The target is an actinomycete enzyme resembling the ribosomal protein S18 acetylase RimI: MTVEIRPAVPAEYDAVGELTVEAYSHDGFVRGEYAMTLRAAADRAAKAELWVAADASGLLGTVTYCPVGSVYREIGRDDEGEFRMLGVAGRARGLGIGTALTEHCISRTRELGQRRIVMSSAVYMTTAHRIYERLGFVRLPERDWSPIPGVDLYAFALDL

The starting design is an 84-residue minibinder: SREEYRRKIEQYERNYERLEEKVEMADNGLIYREALYRIEANEPYIEELEEEIRAEGDEELLERVEEILRRFRRLRRRVRRLLQ

Structure prediction before any mutation:
Amino acid sequence: MTVEIRPAVPAEYDAVGELTVEAYSHDGFVRGEYAMTLRAAADRAAKAELWVAADASGLLGTVTYCPVGSVYREIGRDDEGEFRMLGVAGRARGLGIGTALTEHCISRTRELGQRRIVMSSAVYMTTAHRIYERLGFVRLPERDWSPIPGVDLYAFALDL
Amino acid sequence: SREEYRRKIEQYERNYERLEEKVEMADNGLIYREALYRIEANEPYIEELEEEIRAEGDEELLERVEEILRRFRRLRRRVRRLLQ
Repeated sequence: MTVEIRPAVPAEYDAVGELTVEAYSHDGFVRGEYAMTLRAAADRAAKAELWVAADASGLLGTVTYCPVGSVYREIGRDDEGEFRMLGVAGRARGLGIGTALTEHCISRTRELGQRRIVMSSAVYMTTAHRIYERLGFVRLPERDWSPIPGVDLYAFALDL
Repeated sequence: SREEYRRKIEQYERNYERLEEKVEMADNGLIYREALYRIEANEPYIEELEEEIRAEGDEELLERVEEILRRFRRLRRRVRRLLQ
């Protein structure tokens, strides 16, 4: 299986939006206005970097890399990379797609000359946390936050 | 406790700063509607925190929570106008 990580193209934006919503659909935070944000792949592509993992069968996963100046940044400081909205298609689970997309974000942060990459992830996403830990991310508790009541996010960081 | 109240206030202050910045940078209704959703979800909990702090009699923390509640309310009105 040959997996390519590349920018999403406009013809893919609807599919990326659906993949993202489906990857996050098991909690109440995804409902309502936040679900609209997750679905809005075109807006993320215009205001951030929308990346996909794909093979001959189609889309396997997506991640939004949020460079300095992007409205999509939440916890990153000006000397840090940040990524959000990492999602893996159900059929692609167990194939290392989440790891590959995260490694891409790490490489992107190095390319931009930044010292550290950060992200925040829901406290219940323990499988994702294990991926980050294996890649060397450590907890950054002082940046933990809650966008709305009932949605608690752990912050993680990797020094480069 | 006083330390717990202070942490909650600081979290709301950071959340306000992020939301205000997003509203300032935004150019479409998608971002405005998300901001409004977050403001409205948080506001009743800030009000509850204000009541708890008032009952404790801590004037310094009361001033801070009253200010952050005013900021949230002002931002909500601003976002509603931008959506009209």

The binder's first two helices and their connecting loop face three parts of the target: a helical stretch from Glu33 to Lys47, a loop around Val71 and Glu74, and a largely nonpolar loop from Trp145 to Pro149. None of these binders has been made or tested, so every structure and binding effect is a prediction.

Each variant is compared with the reference, the best design so far. Residues belong to the binder unless marked as the target's.

## Variant 1

Leu30 rests against target Met36, Ala40 and Asp43. Arg38 forms a salt bridge with target Glu74 and touches target Trp145, Pro147 and Ile148. Do Leu30Phe and Arg38Phe qualify as an improvement?

Result: They do not; predicted binding falls sharply. No reliable bound arrangement emerges. Crowding at 30 or the missing charge at 38 could be responsible.

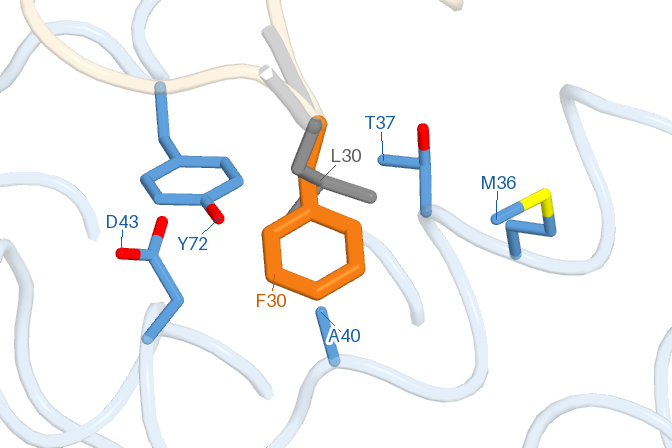
Leu30Phe near target Met36, Ala40 and Asp43, with the old side chain gray, the new one orange and target residues blue. Throughout, dashed lines are the polar contacts of just the one model drawn; the description keeps to bonds found in a majority of the models.

## Variant 2

Gln11 grazes target Trp145 and Ser146, Glu34 hydrogen-bonds to target Thr37, and Arg18 and Arg38 hold target Glu74 by its backbone and charge, respectively. What do Gln11Met, Arg18Tyr, Glu34Ile and Arg38His do to binding?

Result: They greatly impair predicted binding. Tyr18, Ile34 and His38 retain some packing but lose those polar links, and Lys22 loses its own salt bridge to target Glu74. Packing alone seems a poor substitute.

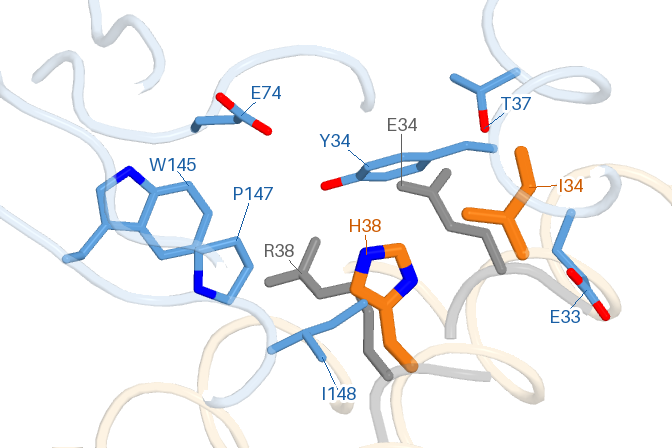
Arg38His and Glu34Ile near target Thr37, Glu74, Pro147 and Ile148.

## Variant 3

Arg18 touches target Glu74 and Trp145, Arg33 and Tyr37 meet target Glu33, and Tyr37 and Ala41 contact target Ile148. Are Arg18Leu, Arg33Ala, Tyr37Ala and Ala41Ile a gain, a loss or a wash?

Result: A large predicted loss. The binder cannot be placed with confidence, perhaps because the alanines remove contact surface while leucine gives up side-chain hydrogen bonding.

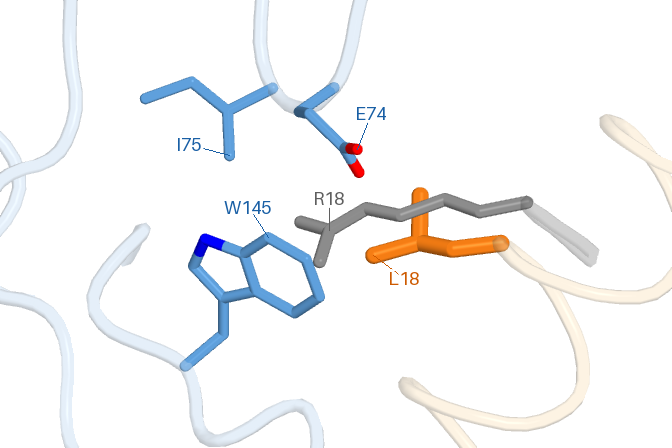
Arg18Leu beside target Glu74, Ile75 and Trp145.

## Variant 4

Leu30 covers target Met36 and Ala40, while Arg38 pairs with target Glu74. If only better binders make the cut, do Leu30Ser and Arg38Phe?

Result: No; expected binding drops steeply, and the binder's position is uncertain. Serine offers little nonpolar surface, though Arg38Phe, shared with variant 1, is also a suspect.

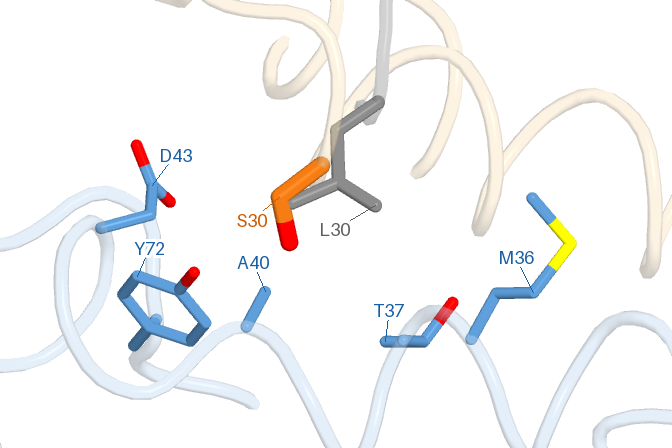
Leu30Ser facing target Met36, Ala40 and Asp43.

## Variant 5

Lys22 hydrogen-bonds to the backbone of target Val71 and pairs with target Glu74; Arg33 pairs with target Glu33. How do Lys22Val and Arg33Trp affect binding?

Result: They severely weaken modelled binding. Trp33 lies against target Glu33 and Met36, but Val22 only brushes target Val71. Removing positive charges from this acidic surface probably outweighs the added packing.

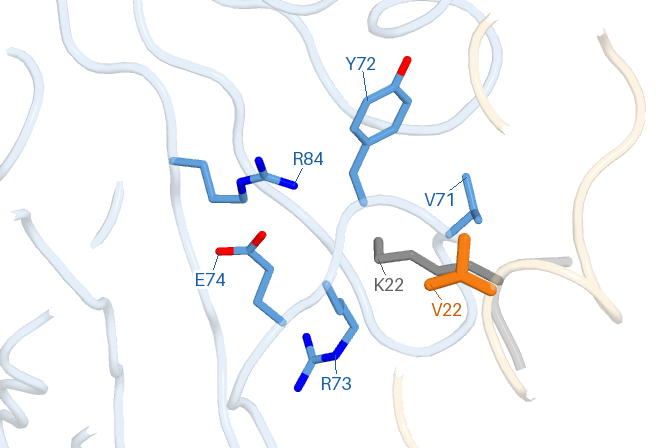
Lys22Val near target Val71, Glu74 and Arg84.

## Variant 6

Glu21 has no lasting target contact, and Ile31 touches target Val71. Glu21Arg with Ile31Leu: gain, loss or wash?

Result: A predicted gain. Arg21 hydrogen-bonds to the backbone of target Ser70, and Leu31 reaches target Lys47, Val71 and Tyr72. Arginine's long hydrogen-bond donor, leucine's different branching, or both may help. Both swaps enter the reference.

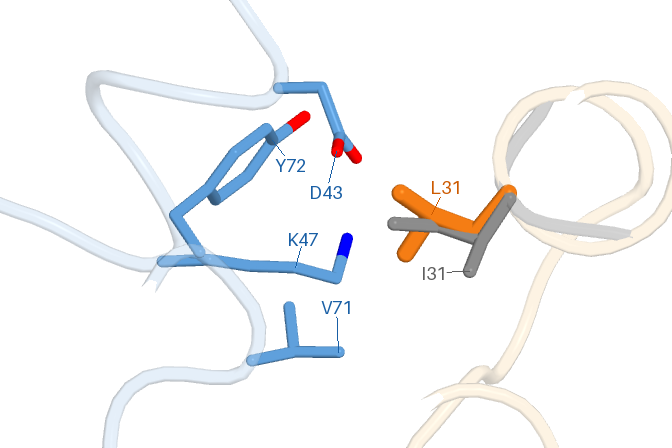
Ile31Leu among target Lys47, Val71 and Tyr72.

## Variant 7

Arg21, Glu34 and Asn42 hydrogen-bond to target Ser70, Thr37 and Pro147, respectively; Ala41 meets target Ile148. Do Arg21Gln, Glu34Tyr, Ala41Phe and Asn42Asp earn a place by improving binding?

Result: They do not; computed binding is far weaker, with no dependable model of the complex. Aspartate cannot donate asparagine's hydrogen bond, and the new rings may crowd the interface.

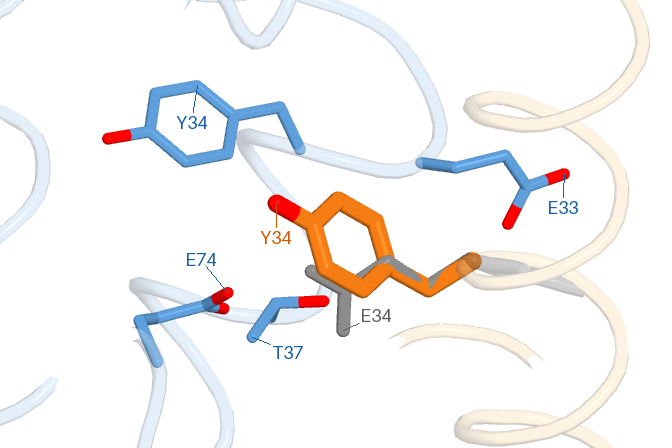
Glu34Tyr near target Glu33, Thr37 and Glu74.

## Variant 8

In this reference, Lys22 and Arg33 only skim target Val71 and Glu33, respectively. Leu31 touches target Lys47, Val71 and Tyr72, and Asn42 bonds to the backbone of target Pro147. What happens to binding with Lys22Trp, Leu31Phe, Arg33Tyr and Asn42Leu?

Result: It is predicted to suffer greatly. Trp22 bonds to the backbone of target Val71, but Phe31 loses target Lys47, Tyr33 merely grazes target Met36, and Leu42 trades the hydrogen bond for contact with target Pro149. The added bulk may shift helix 2.

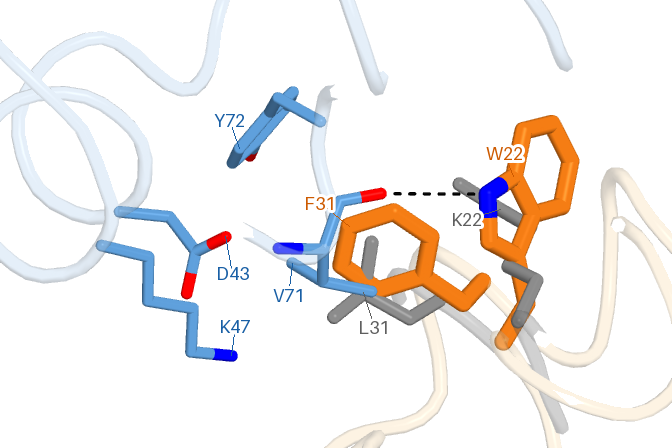
Leu31Phe and Lys22Trp beside target Lys47, Val71 and Tyr72.

## Variant 9

Glu34 bonds to target Thr37 but sits near the like-charged target Glu74. Asn42 bonds to target Pro147, while Gln11 and Arg80 lack steady contacts. Do Gln11Glu, Glu34Asp, Asn42Trp and Arg80Glu add up to a gain, a loss or a wash?

Result: A computed gain. Trp42 spreads across target Ser146 through Pro149 and keeps the backbone hydrogen bond. The shorter Asp34 still bonds to target Thr37 without the close repulsion. These seem likelier contributors than Glu11, which brushes target Ser146, or Glu80, which has no steady partner, but none is isolated. All four carry forward.

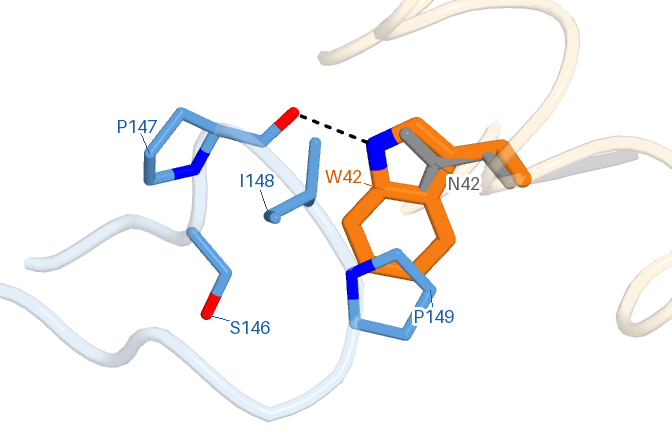
Asn42Trp against target Ser146, Pro147, Ile148 and Pro149.

## Variant 10

Arg21 now bonds to the backbone of target Arg73. Leu30 covers target Met36, Arg33 skims target Glu33, and Tyr37 spans target Glu33 and Ile148. Do Arg21Val, Leu30Phe, Arg33Phe and Tyr37Arg qualify as an improvement?

Result: No; predicted binding goes down. Val21 loses the bond, Phe30 exchanges target Met36 for Thr37, Phe33 remains peripheral, and Arg37 misses target Ile148. Leu31 also leaves target Val71 and Tyr72, suggesting a poorer overall fit.

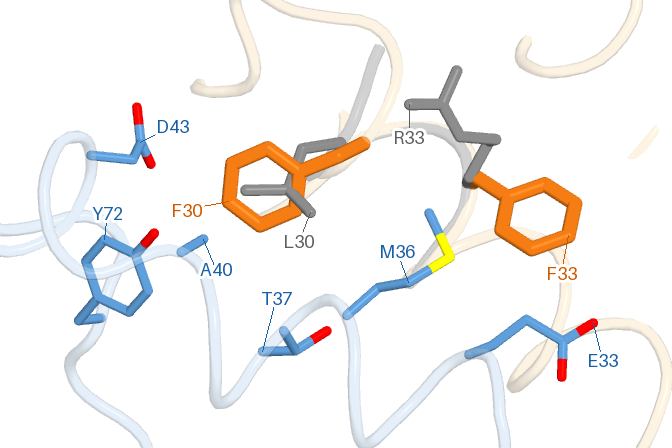
Leu30Phe and Arg33Phe near target Glu33, Met36, Thr37 and Ala40.

## Variant 11

Arg21 and Asn28 hydrogen-bond to target Arg73 and Asp43, while Asp27 and Arg38 pair with target Lys47 and Glu74, respectively. What do Arg21Ser, Asp27Ser, Asn28Asp and Arg38Gln do to binding?

Result: They impair modelled binding. The serines make little contact, and Asp28 takes over the bridge to target Lys47 but neighbours the acidic target Asp43. Gln38 touches target Pro147 and Ileal148's loop without a salt bridge. Poorer charge matching is a plausible cause.

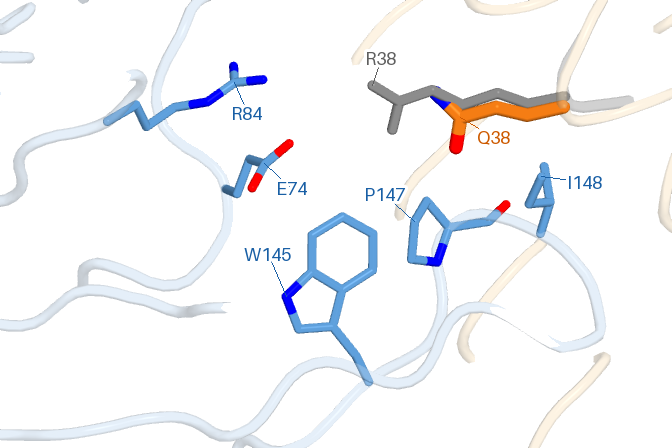
Arg38Gln near target Glu74, Pro147 and Ile148.

## Variant 12

Lys22 holds target Val71, Arg73 and Glu74, Asp27 pairs with target Lys47, Arg33 grazes target Glu33, and Trp42 covers the target's Pro147 loop. Lys22Ser, Asp27Pro, Arg33Asn and Trp42Phe: gain, loss or wash?

Result: A heavy predicted loss, with no trustworthy placement of the binder. Serine lacks lysine's reach, proline restricts the loop, and phenylalanine lacks tryptophan's hydrogen-bond donor; any could contribute.

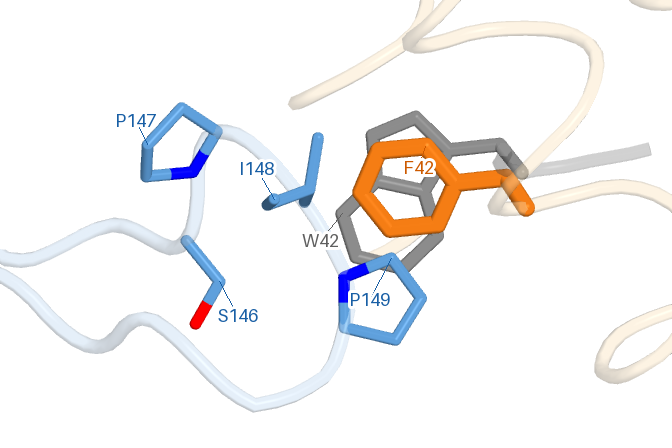
Trp42Phe beside target Ser146 through Pro149.

## Variant 13

Arg38 meets target Glu74 and Ile148, and Trp42 lies along target Ser146 through Pro149. Do Arg38Phe and Trp42Leu make the cut for better binding?

Result: They do not; expected binding declines. Phe38 contacts target Tyr34, Pro147 and Ile148, while Leu42 reaches only target Ile148. The ring apparently cannot repay the lost salt bridge, hydrogen bonding and loop coverage.

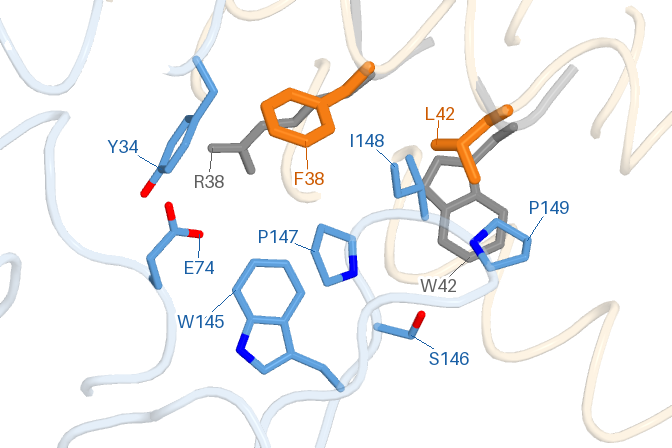
Arg38Phe and Trp42Leu near target Tyr34, Glu74, Pro147 and Ile148.

## Variant 14

Glu11 brushes target Ser146, Arg18 rests on target Trp145, Arg21 bonds to target Arg73, and Leu30 touches target Met36, Ala40 and Asp43. How do Glu11Ile, Arg18Pro, Arg21Tyr and Leu30Ile change binding?

Result: They strongly impair computed binding. Ile11 and Pro18 lose steady contact, Tyr21 only skims target Gly69 through Val71, and Ile30 retains just target Ala40. Proline may also distort helix 1.

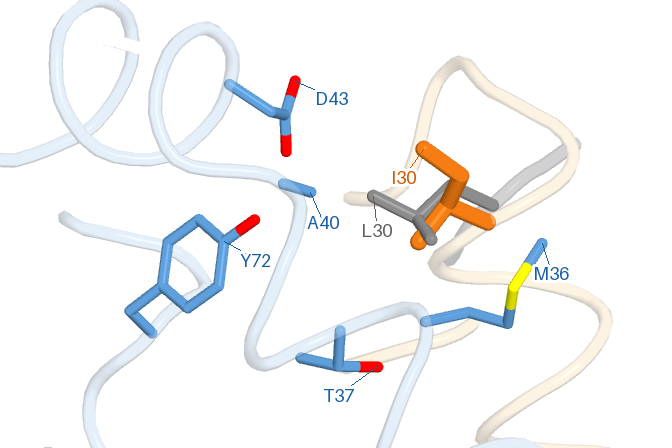
Leu30Ile facing target Met36, Ala40 and Asp43.

## Variant 15

Neither Tyr12 nor Leu82 consistently touches the target. Are Tyr12Phe and Leu82Glu a gain, a loss or a wash?

Result: A predicted wash. Neither replacement engages the target, which probably explains the similar outcome despite small shifts elsewhere. The reference stays.

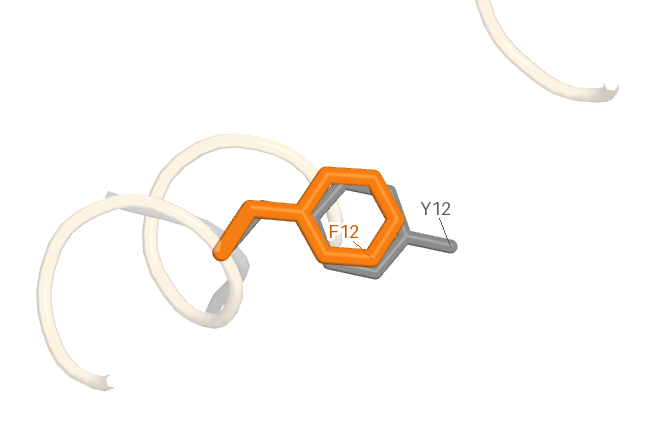
Tyr12Phe, with no target residue close enough to draw.

## What this target wants

The best design is variant 9, predicted to bind better than the start and carrying Gln11Glu, Glu21Arg, Ile31Leu, Glu34Asp, Asn42Trp and Arg80Glu: SREEYRRKIEEYERNYERLERKVEMADNGLLYRDALYRIEAWEPYIEELEEEIRAEGDEELLERVEEILRRFRRLRRRVERLLQ

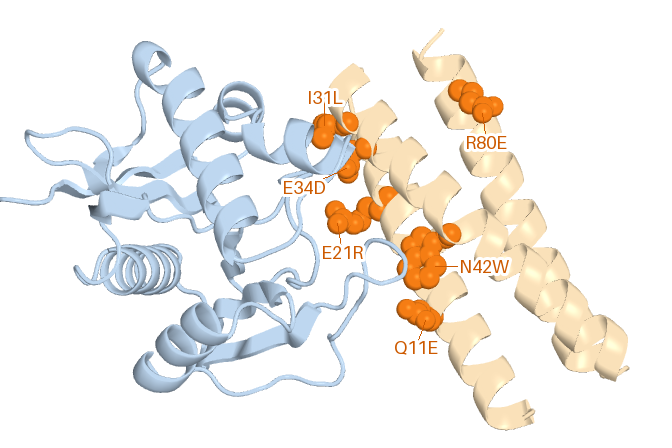
The final complex, with the target pale blue, the binder pale orange and side chains that differ from the start as orange spheres.

Because the swaps come in groups, preferences at single positions are inferences. Around the target's Ser70 to Glu74 loop, the predictions favor long, positive side chains: Arg21 and Lys22 for backbone hydrogen bonds, and Lys22 and Arg38 for salt bridges. Against the target's Trp145 to Pro149 loop, they favor Trp42, which both packs broadly and hydrogen-bonds, supported by Arg18, Tyr37, Ala41 and Tyr45. Near the target's helical stretch, they favor leucines at 30 and 31, a short hydrogen-bond acceptor at 34, and the polar Asp27 and Asn28.

The predictions argue against removing the charge at 22 or 38, reshaping Leu30, replacing Arg18, shrinking Trp42, or adding nonpolar bulk at the cost of a hydrogen bond or salt bridge.